Side-chain changes in a minibinder directed at a DUF1857 protein

The target is a DUF1857 domain-containing protein from Turicimonas.

Target sequence: MQKVHEHIIRMSSKTPDLAGKVTRDDLWMGLMFFVTHPENFISVLEDAEIDENLHPDGTTTLNRKLNFGPYTVQDVVETIPQELIKFNIDETEAIPQSRFEVQIEEPEAGVFFLRFTYFENTEHEQVKDAEQYKQLRIQAWEQKDKDVANKLLEMIAQGKFIPTKQ

Starting sequence of the 64-residue minibinder: MKKIKDLSKEEQQKLYRLLSKIYKKHGRYPIVIYFLAASKYSKGEIKTVEEVIEFIEELAKELE

This is the structural model for those sequences.
């Protein structure tokens, strides 16, 4: 499986008054809400069925069935808390086997970015990528990344992920 | 915000036949074209199934 695209979005507020409002905890809790309620973030997603599996070693994975209307996508989500989410996407007639990753990056204290990385099984022989089709895929991925990031920032600004009581 | 599932079953079938035709003609994954069109529909940038179909056909034409 090979990396085919990546996209980085700044999650910290650009205004000095709000510079300290975004924390790693906020981002992680928001990303987990994205994992468990993706229909709140992705406008074309009609519903999601999510099943959590506990493994004998104590690790947990989330199996998701995502209904996009004419297309259904299934994935297995794995997490490294506070750091990384991996979406392992099953092959269908419409899409190759792929992986999508979201990573929290903090290059300076209190300055956060999300890195969205896309991997595909390039051995899928049903489709040769024309350059125009590749550009449409990138456009769709980056728009979805922006929609997710903007929704997260909106919810964080509204205090949706801040614990109300310690 | 409007979703494709809110269209009538007849309208959805018309859209699905178009996506199947694009796949058959180009051997490409029409899901990306659908996502772009469905996103515009949900945001109100296009408002009817006919406009969704026109947008999809225009994008598919660019793949030729």
């Amino acid at each position: 499986m090979q990396k085919v695209h990546e996209h980085i979005i700044r999650m910290s507020s650009k205004t000095p008054d709000l510079a300290g409002k975004v924390t790693r905890d906020d981002l992680w809790m928001g990303l987990m809400f994205f994992v468990t309620h993706p229909e709140n973030f992705i406008s074309v997603l009609e519903d999601a069925e999510i099943d959590e599996n506990l493994h004998p070693d104590g690790t947990t994975t989330l199996n998701r069935k995502l209904n996009f209307g004419p297309y259904t996508v299934q994935d297995v989500v794995e997490t490294i808390p506070q750091e990384l989410i991996k979406f392992n996407i099953d092959e269908t007639e419409a899409i190759p086997q792929s992986r999508f990753e979201v990573q929290i990056e903090e290059p300076e204290a209190g300055v956060f970015f999300l890195r969205f990385t896309y991997f595909e099984n390039t051995e899928h022989e049903q489709v040769k990528d024309a350059e125009q089709y590749k550009q449409l895929r990138i456009q769709a991925w980056e728009q979805k990344d922006k929609d997710v990031a903007n929704k997260l920032l909106e919810m964080i600004a509204q205090g949706k992920f801040i614990p109300t009581k310690q | 915000m409007k979703k494709i599932k809110d269209l009538s079953k007849e309208e959805q079938q018309k859209l699905y036949r178009l996506l199947s035709k694009i796949y058959k003609k180009h051997g490409r994954y029409p899901i990306v074209i659908y996502f772009l069109a469905a996103s515009k529909y949900s945001k109100g940038e296009i408002k009817t199934v006919e406009e969704v179909i026109e947008f999809i056909e225009e994008l598919a034409k660019e793949l030729e």

Every structure and every effect on binding described here comes from computation rather than experiment.

The first variant changes binder Tyr23 to Phe, Val32 to Phe and Lys43 to Pro. Tyr23 grazes target Glu93, Val32 rests against target Tyr133, Leu136 and Arg137, and Lys43 forms a salt bridge with target Asp147. Following these changes, the complex is predicted to be far less stable, and the starting design remains the incumbent, the best so far. No reliable pose emerges. Proline may disrupt the binder's second helix, but the three effects cannot be separated.

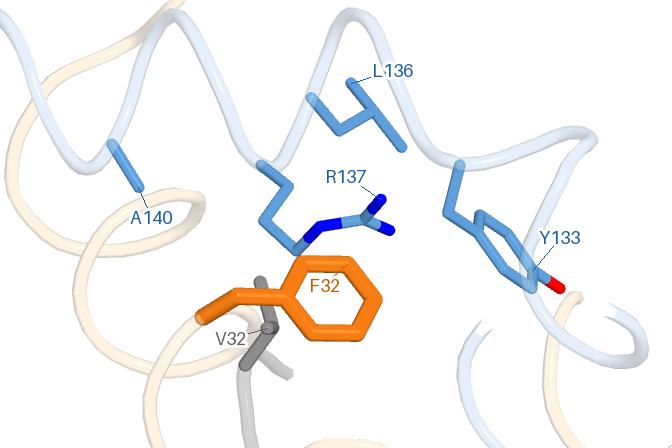
Binder Val32 to Phe, with the old side chain gray, the new one orange, and target Tyr133, Leu136, Arg137 and Ala140 blue. Each close-up shows one of several predicted models, with close polar atoms joined by dashes; some don't hold up in repeat predictions, and the text doesn't count them.

The next variant changes Tyr29 to Ser in a binder loop, where the tyrosine contacts target Ala94, Ile95, Pro96 and Tyr133 and hydrogen bonds to the last through its backbone. The predicted affinity exceeds that of the incumbent, and Ser29 is carried forward. Serine keeps the Ala94 contact, while its backbone now bonds to target Gln126. Removing the bulky ring may let the loop settle more favorably.

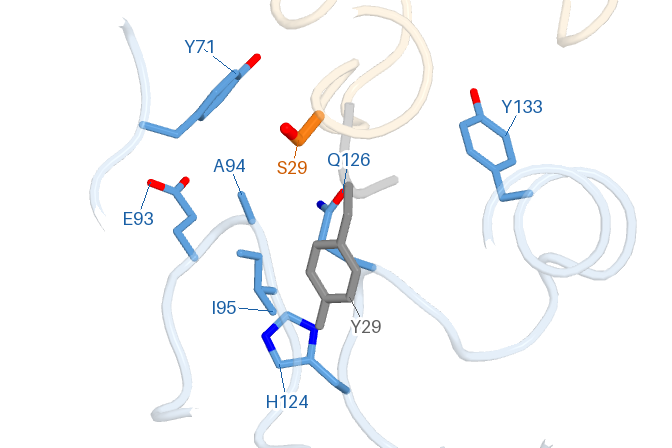
Binder Tyr29 to Ser, near target Ala94, Ile95, Gln126 and Tyr133.

On this background, binder Gln12 changes to Tyr, Lys43 to Ile and Glu62 to Asp. Gln12 and Glu62 only brush target Glu46 and Gln132, respectively, whereas Lys43 pairs with target Asp147. With these changes, predicted binding weakens, and the incumbent stays. Tyr12 and Asp62 remain marginal, and Ile43 makes no lasting contact. The lost salt bridge is a plausible cause, though it is not tested alone.

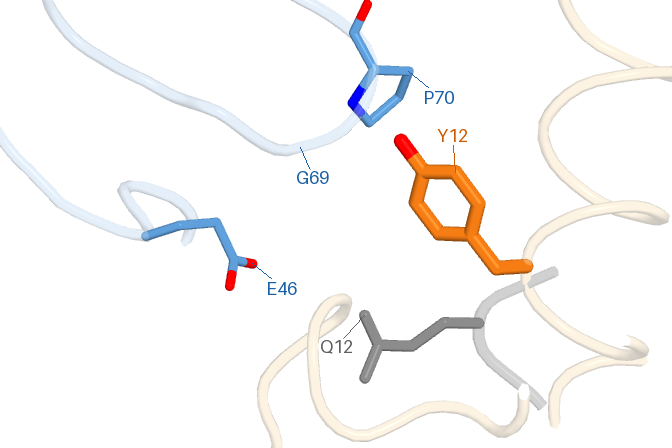
Binder Gln12 to Tyr, near target Glu46, Gly69 and Pro70.

Another variant combines binder Lys5 to Ala, Ser29 to Gly and Tyr34 to His. Lys5 bonds to the backbone of target Glu46, Ser29 meets target Ala94 and Gln126, and Tyr34 lies against target Val44, Pro70 and Tyr71. The computed effect on binding is strongly detrimental, and nothing is kept. Ala5 loses the hydrogen bond, Gly29 merely skims target Tyr133, and His34 retains only Val44. Binder Arg28 also loses contacts, perhaps because glycine loosens its loop.

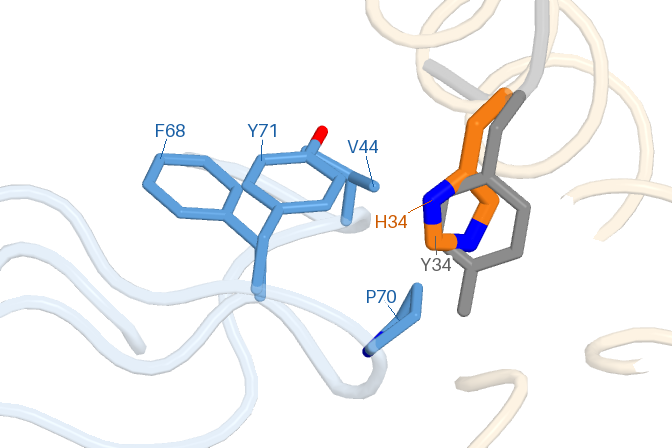
Binder Tyr34 to His, beside target Val44, Phe68, Pro70 and Tyr71.

Binder Arg28 to Lys, Ile31 to Val and Tyr34 to Asn come next. Arg28 engages target Tyr133 and the Gln126 backbone, Ile31 touches target Tyr71 and Ile95, and Tyr34 covers target Val44, Pro70 and Tyr71. Following these changes, the modelled complex is far less stable than the incumbent's, and no pose can be trusted. All three side chains shrink, so the interface may lose several supports at once.

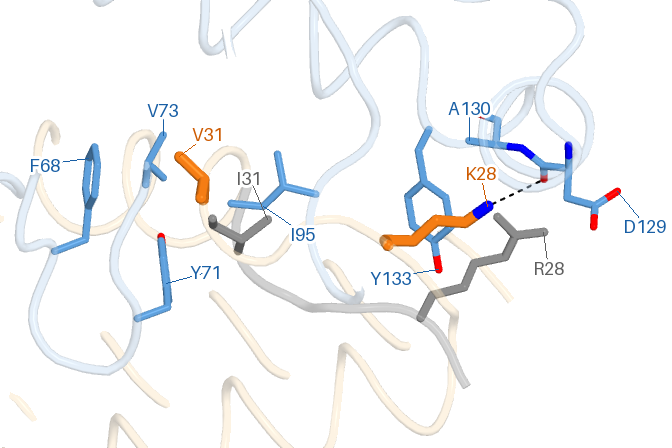
Binder Arg28 to Lys and Ile31 to Val, near target Tyr71, Ile95, Asp129 and Tyr133.

In the binder's third helix, Leu63 to Ile alters a residue touching target Gln132, Tyr133 and Leu136. The expected affinity roughly equals that of the incumbent, which is retained. Isoleucine still reaches Tyr133 and Leu136, suggesting that either aliphatic shape serves here.

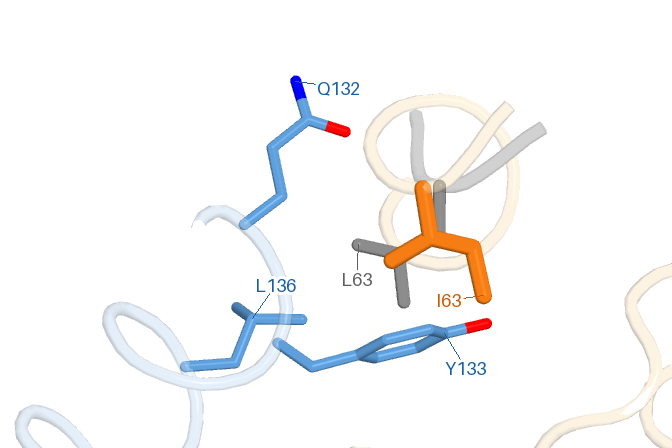
Binder Leu63 to Ile, beside target Gln132, Tyr133 and Leu136.

Phe35 to Asp, in the binder's second helix, replaces a ring that rests on target Val44. With this change, predicted binding weakens sharply, and Phe35 stays. Aspartate still meets Val44 and adds a hydrogen bond to target Tyr71, but binder Arg28 loses its bond to target Gln126. Burying a charge in a nonpolar patch probably costs more than one hydrogen bond repays.

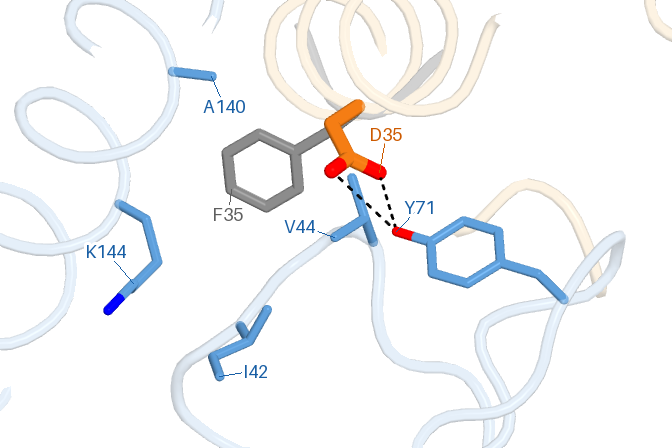
Binder Phe35 to Asp, near target Ile42, Val44 and Tyr71.

Binder Val32 to Phe is then made alone, at a second-helix position now touching target Leu136 and Arg137. Its modelled effect on binding is favorable, and the variant becomes the incumbent. The ring reaches target Ile95, Tyr133, Arg137, Ala140 and Trp141, apparently filling space between a target loop and helix. The first variant's loss therefore probably arises from its other changes or its different background.

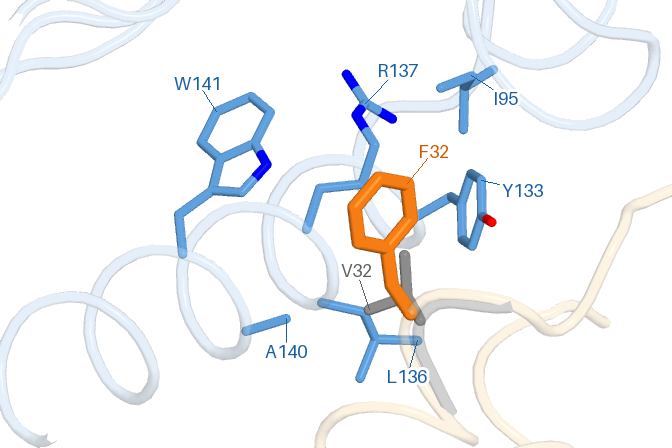
Binder Val32 to Phe, among target Ile95, Tyr133, Arg137, Ala140 and Trp141.

Glu64 to Pro alters the binder's terminal residue, which scarcely reaches target Gln132. Following this change, the complex is predicted to be about equally stable, and Glu64 is kept. Proline makes no persistent contact, and at the chain end it presumably has little structure to disturb.

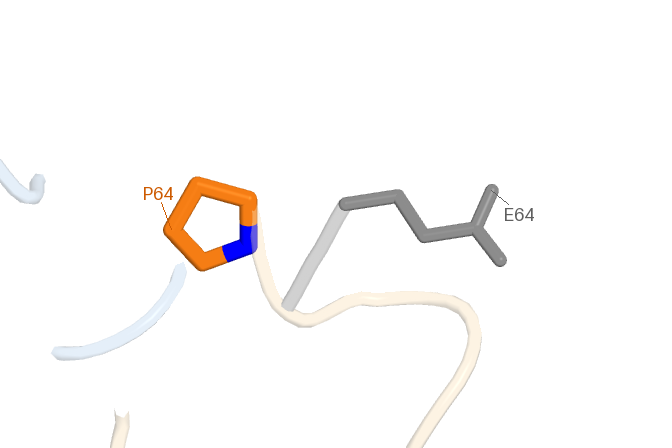
Binder Glu64 to Pro, with no target residue close enough to draw.

The next variant changes binder Ala38 to Val, Ser39 to Tyr and Leu63 to Val. Ala38 touches target Val44, Ser39 hydrogen bonds to target Asp147, and Leu63 leans on target Tyr133. The computed affinity exceeds that of the incumbent, and all three changes are adopted. Val38 stays on Val44, Tyr39 trades the hydrogen bond for contact with target Val44, Ala140, Gln143 and Lys144, and Val63 meets target Gln132, Tyr133 and Leu136. Broader packing likely explains the gain, although no single change can claim it.

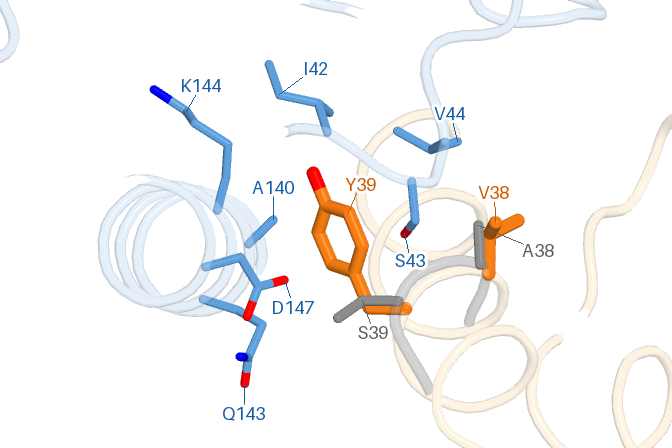
Binder Ser39 to Tyr and Ala38 to Val, near target Val44, Ala140, Gln143, Lys144 and Asp147.

Ile31 to Phe alters a residue in the binder's second helix that nestles against target Tyr71, Ala94 and Ile95. With this change, binding is expected to weaken greatly, and Ile31 is retained. The ring gains target Phe68 but leaves Ala94, while binder Tyr39 loses target Ala140. A second large ring beside binder Phe32 may shift how the helix sits.

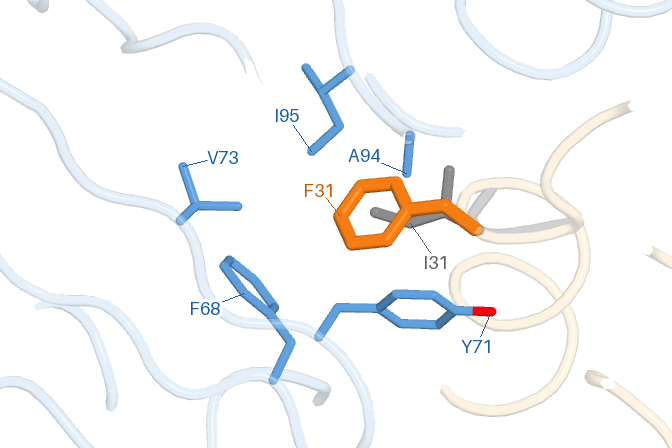
Binder Ile31 to Phe, among target Phe68, Tyr71, Val73, Ala94 and Ile95.

Further along that helix, binder Leu36 to Tyr replaces a side chain lying on target Leu136, Gln139 and Ala140. The predicted effect on binding is severely detrimental, so the incumbent stands. Tyrosine keeps only Leu136, and binder Arg28, Phe32 and Tyr34 each lose a contact. The longer, rigid side chain probably fits poorly against the target helix.

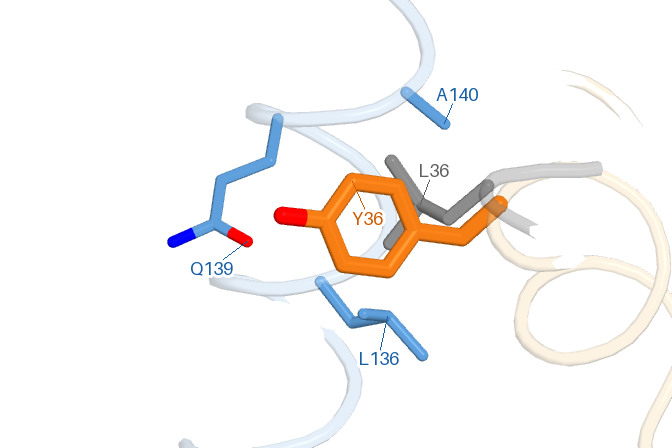
Binder Leu36 to Tyr, facing target Leu136, Gln139 and Ala140.

Binder Arg28 to Ile, Phe32 to Val and Glu62 to Met are tried together. Arg28 now bonds to the backbone of target Glu125, Gln126 and Lys128 and lies against Ala130 and Tyr133. Phe32 contacts target Ile95, Arg137 and Ala140, while Glu62 has no regular partner. Following these changes, the computed complex is much less stable, and none is kept. Without a dependable pose the cause is uncertain, but an isoleucine side chain cannot supply arginine's hydrogen bonds.

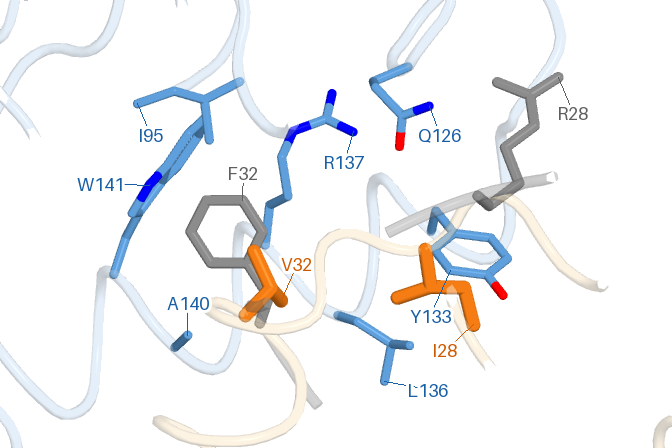
Binder Arg28 to Ile and Phe32 to Val, laid onto the earlier design's pose near target Ile95, Gln126, Tyr133 and Arg137.

Binder Ile31 to Thr revisits the contact with target Tyr71, Ala94 and Ile95. The predicted affinity falls far short of the incumbent's, and the change is dropped. Threonine touches only Tyr71, and binder Phe32 also loses target Ile95. A smaller, more polar residue seems to leave this hydrophobic site underfilled.

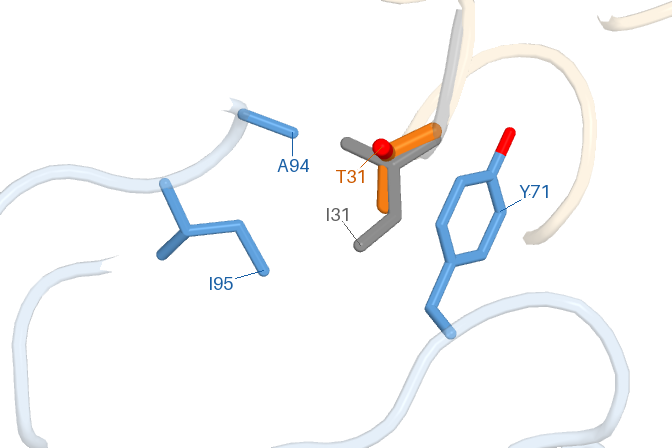
Binder Ile31 to Thr, beside target Tyr71, Ala94 and Ile95.

A further variant joins binder Ile31 to Phe, Phe32 to Val and Glu62 to Met. Ile31 and Phe32 share target Ile95, the former also touching target Tyr71 and Ala94 and the latter Arg137 and Ala140, while Glu62 is unengaged. With these changes, modelled binding holds roughly steady, and the incumbent remains. Phe31 contacts target Phe68, Tyr71, Val73 and Ile95, and Val32 meets target Tyr133, Leu136 and Arg137. Since Phe31 alone is so costly, its smaller neighbor may make room for it, although a contribution from Met62, which grazes target Gln132, is not excluded.

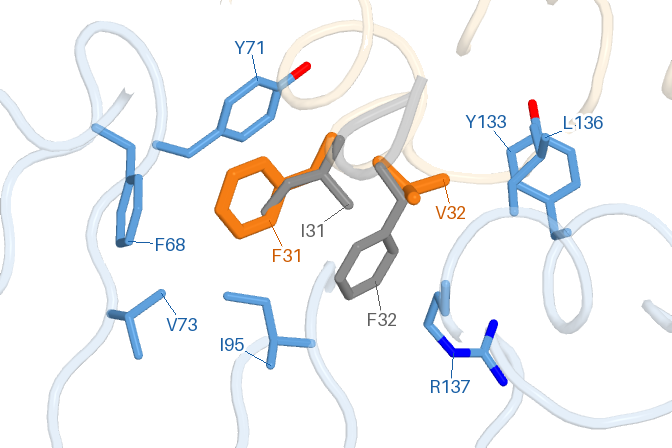
Binder Phe32 to Val and Ile31 to Phe, near target Phe68, Tyr71, Ile95, Tyr133 and Arg137.

Binder Arg28 to Lys, made alone, alters the residue that bonds to the backbone of target Glu125, Gln126 and Lys128. The expected effect on binding is strongly detrimental, and Arg28 stays. Of those bonds lysine keeps only the one to Glu125, although it touches target Gln126 and Tyr133 and forms a salt bridge with Asp129. Positive charge thus appears insufficient, probably because arginine's broad guanidinium group can span several backbone carbonyls.

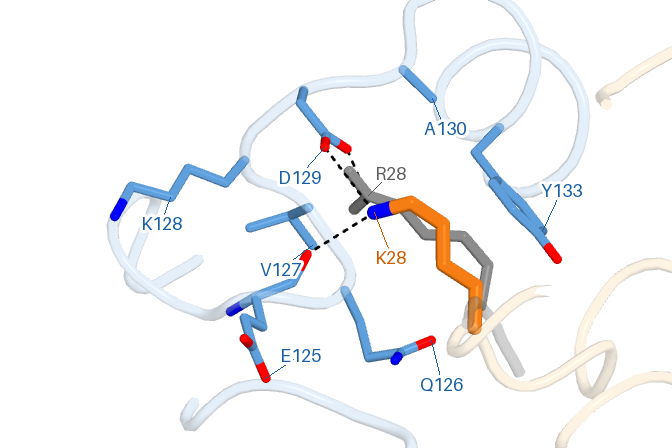
Binder Arg28 to Lys, beside target Glu125, Gln126, Lys128, Asp129 and Tyr133.

Next come binder Tyr23 to Lys, Ser29 to Gln and Lys43 to Trp. Tyr23 hydrogen bonds to target Glu93, Ser29 meets target Ala94 and Gln126, and Lys43 pairs with target Asp147. Following these changes, the complex is predicted to be less stable, and the incumbent holds. Lys23 finds no stable partner, Gln29 adds a bond to target Tyr71, and Trp43 contacts target Ala140 and Gln143 and hydrogen bonds to Asp147. These gains may not offset the lost Glu93 bond, the lost Lys43 salt bridge and the fewer hydrogen bonds from binder Gly27 and Arg28.

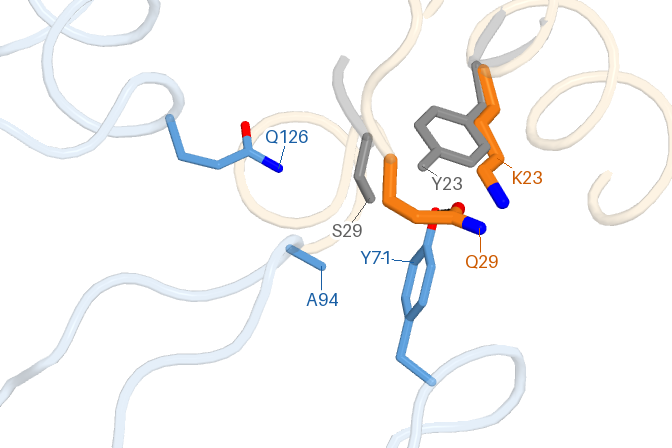
Binder Ser29 to Gln and Tyr23 to Lys, with the old binder laid onto the new pose near target Tyr71, Ala94 and Gln126.

In the binder's first helix, Tyr16 to Gly removes a ring resting on target Pro70. The computed affinity about equals that of the incumbent, which is kept. Glycine makes no sustained contact and the other contacts persist, suggesting that this one contributes little.

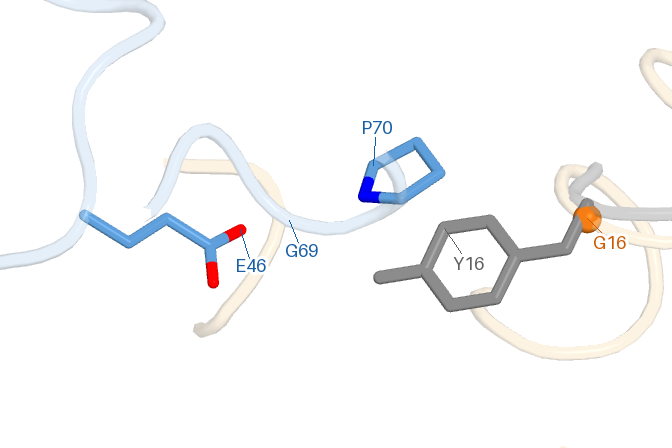
Binder Tyr16 to Gly, near target Glu46, Gly69 and Pro70.

Binder Ile31 to Pro again alters the residue seated against target Tyr71, Ala94 and Ile95. With this change, predicted binding weakens greatly, and Ile31 is kept. Proline loses Ile95, and binder Gly27 and Arg28 lose their bonds to target Gln126. Its compact ring probably underfills the site and may strain the preceding loop.

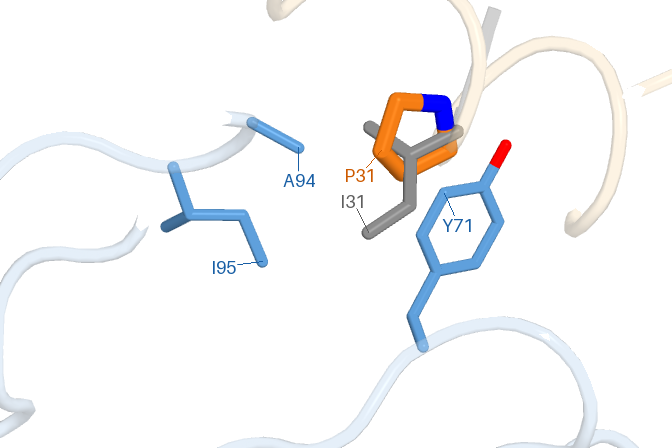
Binder Ile31 to Pro, beside target Tyr71, Ala94 and Ile95.

The best design overall carries Tyr29 to Ser, Val32 to Phe, Ala38 to Val, Ser39 to Tyr and Leu63 to Val. It is predicted to bind far better than the starting design, with a confidently modelled interface.

Final sequence: MKKIKDLSKEEQQKLYRLLSKIYKKHGRSPIFIYFLAVYKYSKGEIKTVEEVIEFIEELAKEVE

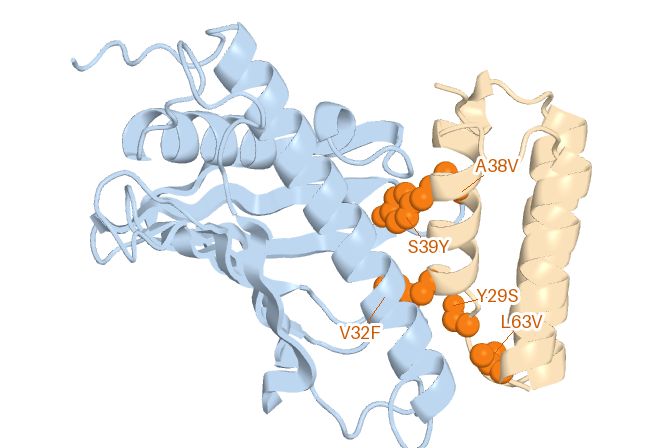
The whole final complex, with the target pale blue, the binder pale orange and side chains that differ from the start as orange spheres.

The predictions favor a binder that pairs a hydrogen-bonding loop with a closely fitted, largely hydrophobic helix. In the binder's loop, they favor arginine at 28 to hold the backbone of target Glu125, Gln126 and Lys128, and a small serine at 29. In its second helix, they favor isoleucine at 31 against target Tyr71 and Ile95, phenylalanine at 32 between target Ile95 and Arg137, phenylalanine at 35 on target Val44, and leucine at 36 against the target helix. Binder Val38, Tyr39 and Val63 are supported as a group, and the case for keeping Tyr23, Tyr34 and Lys43 rests only on combined changes.

Binder positions 16 and 64 appear tolerant, and 63 accepts several aliphatic shapes. The predictions disfavor lysine at 28, threonine or proline at 31, phenylalanine at both 31 and 32, aspartate at 35 and tyrosine at 36.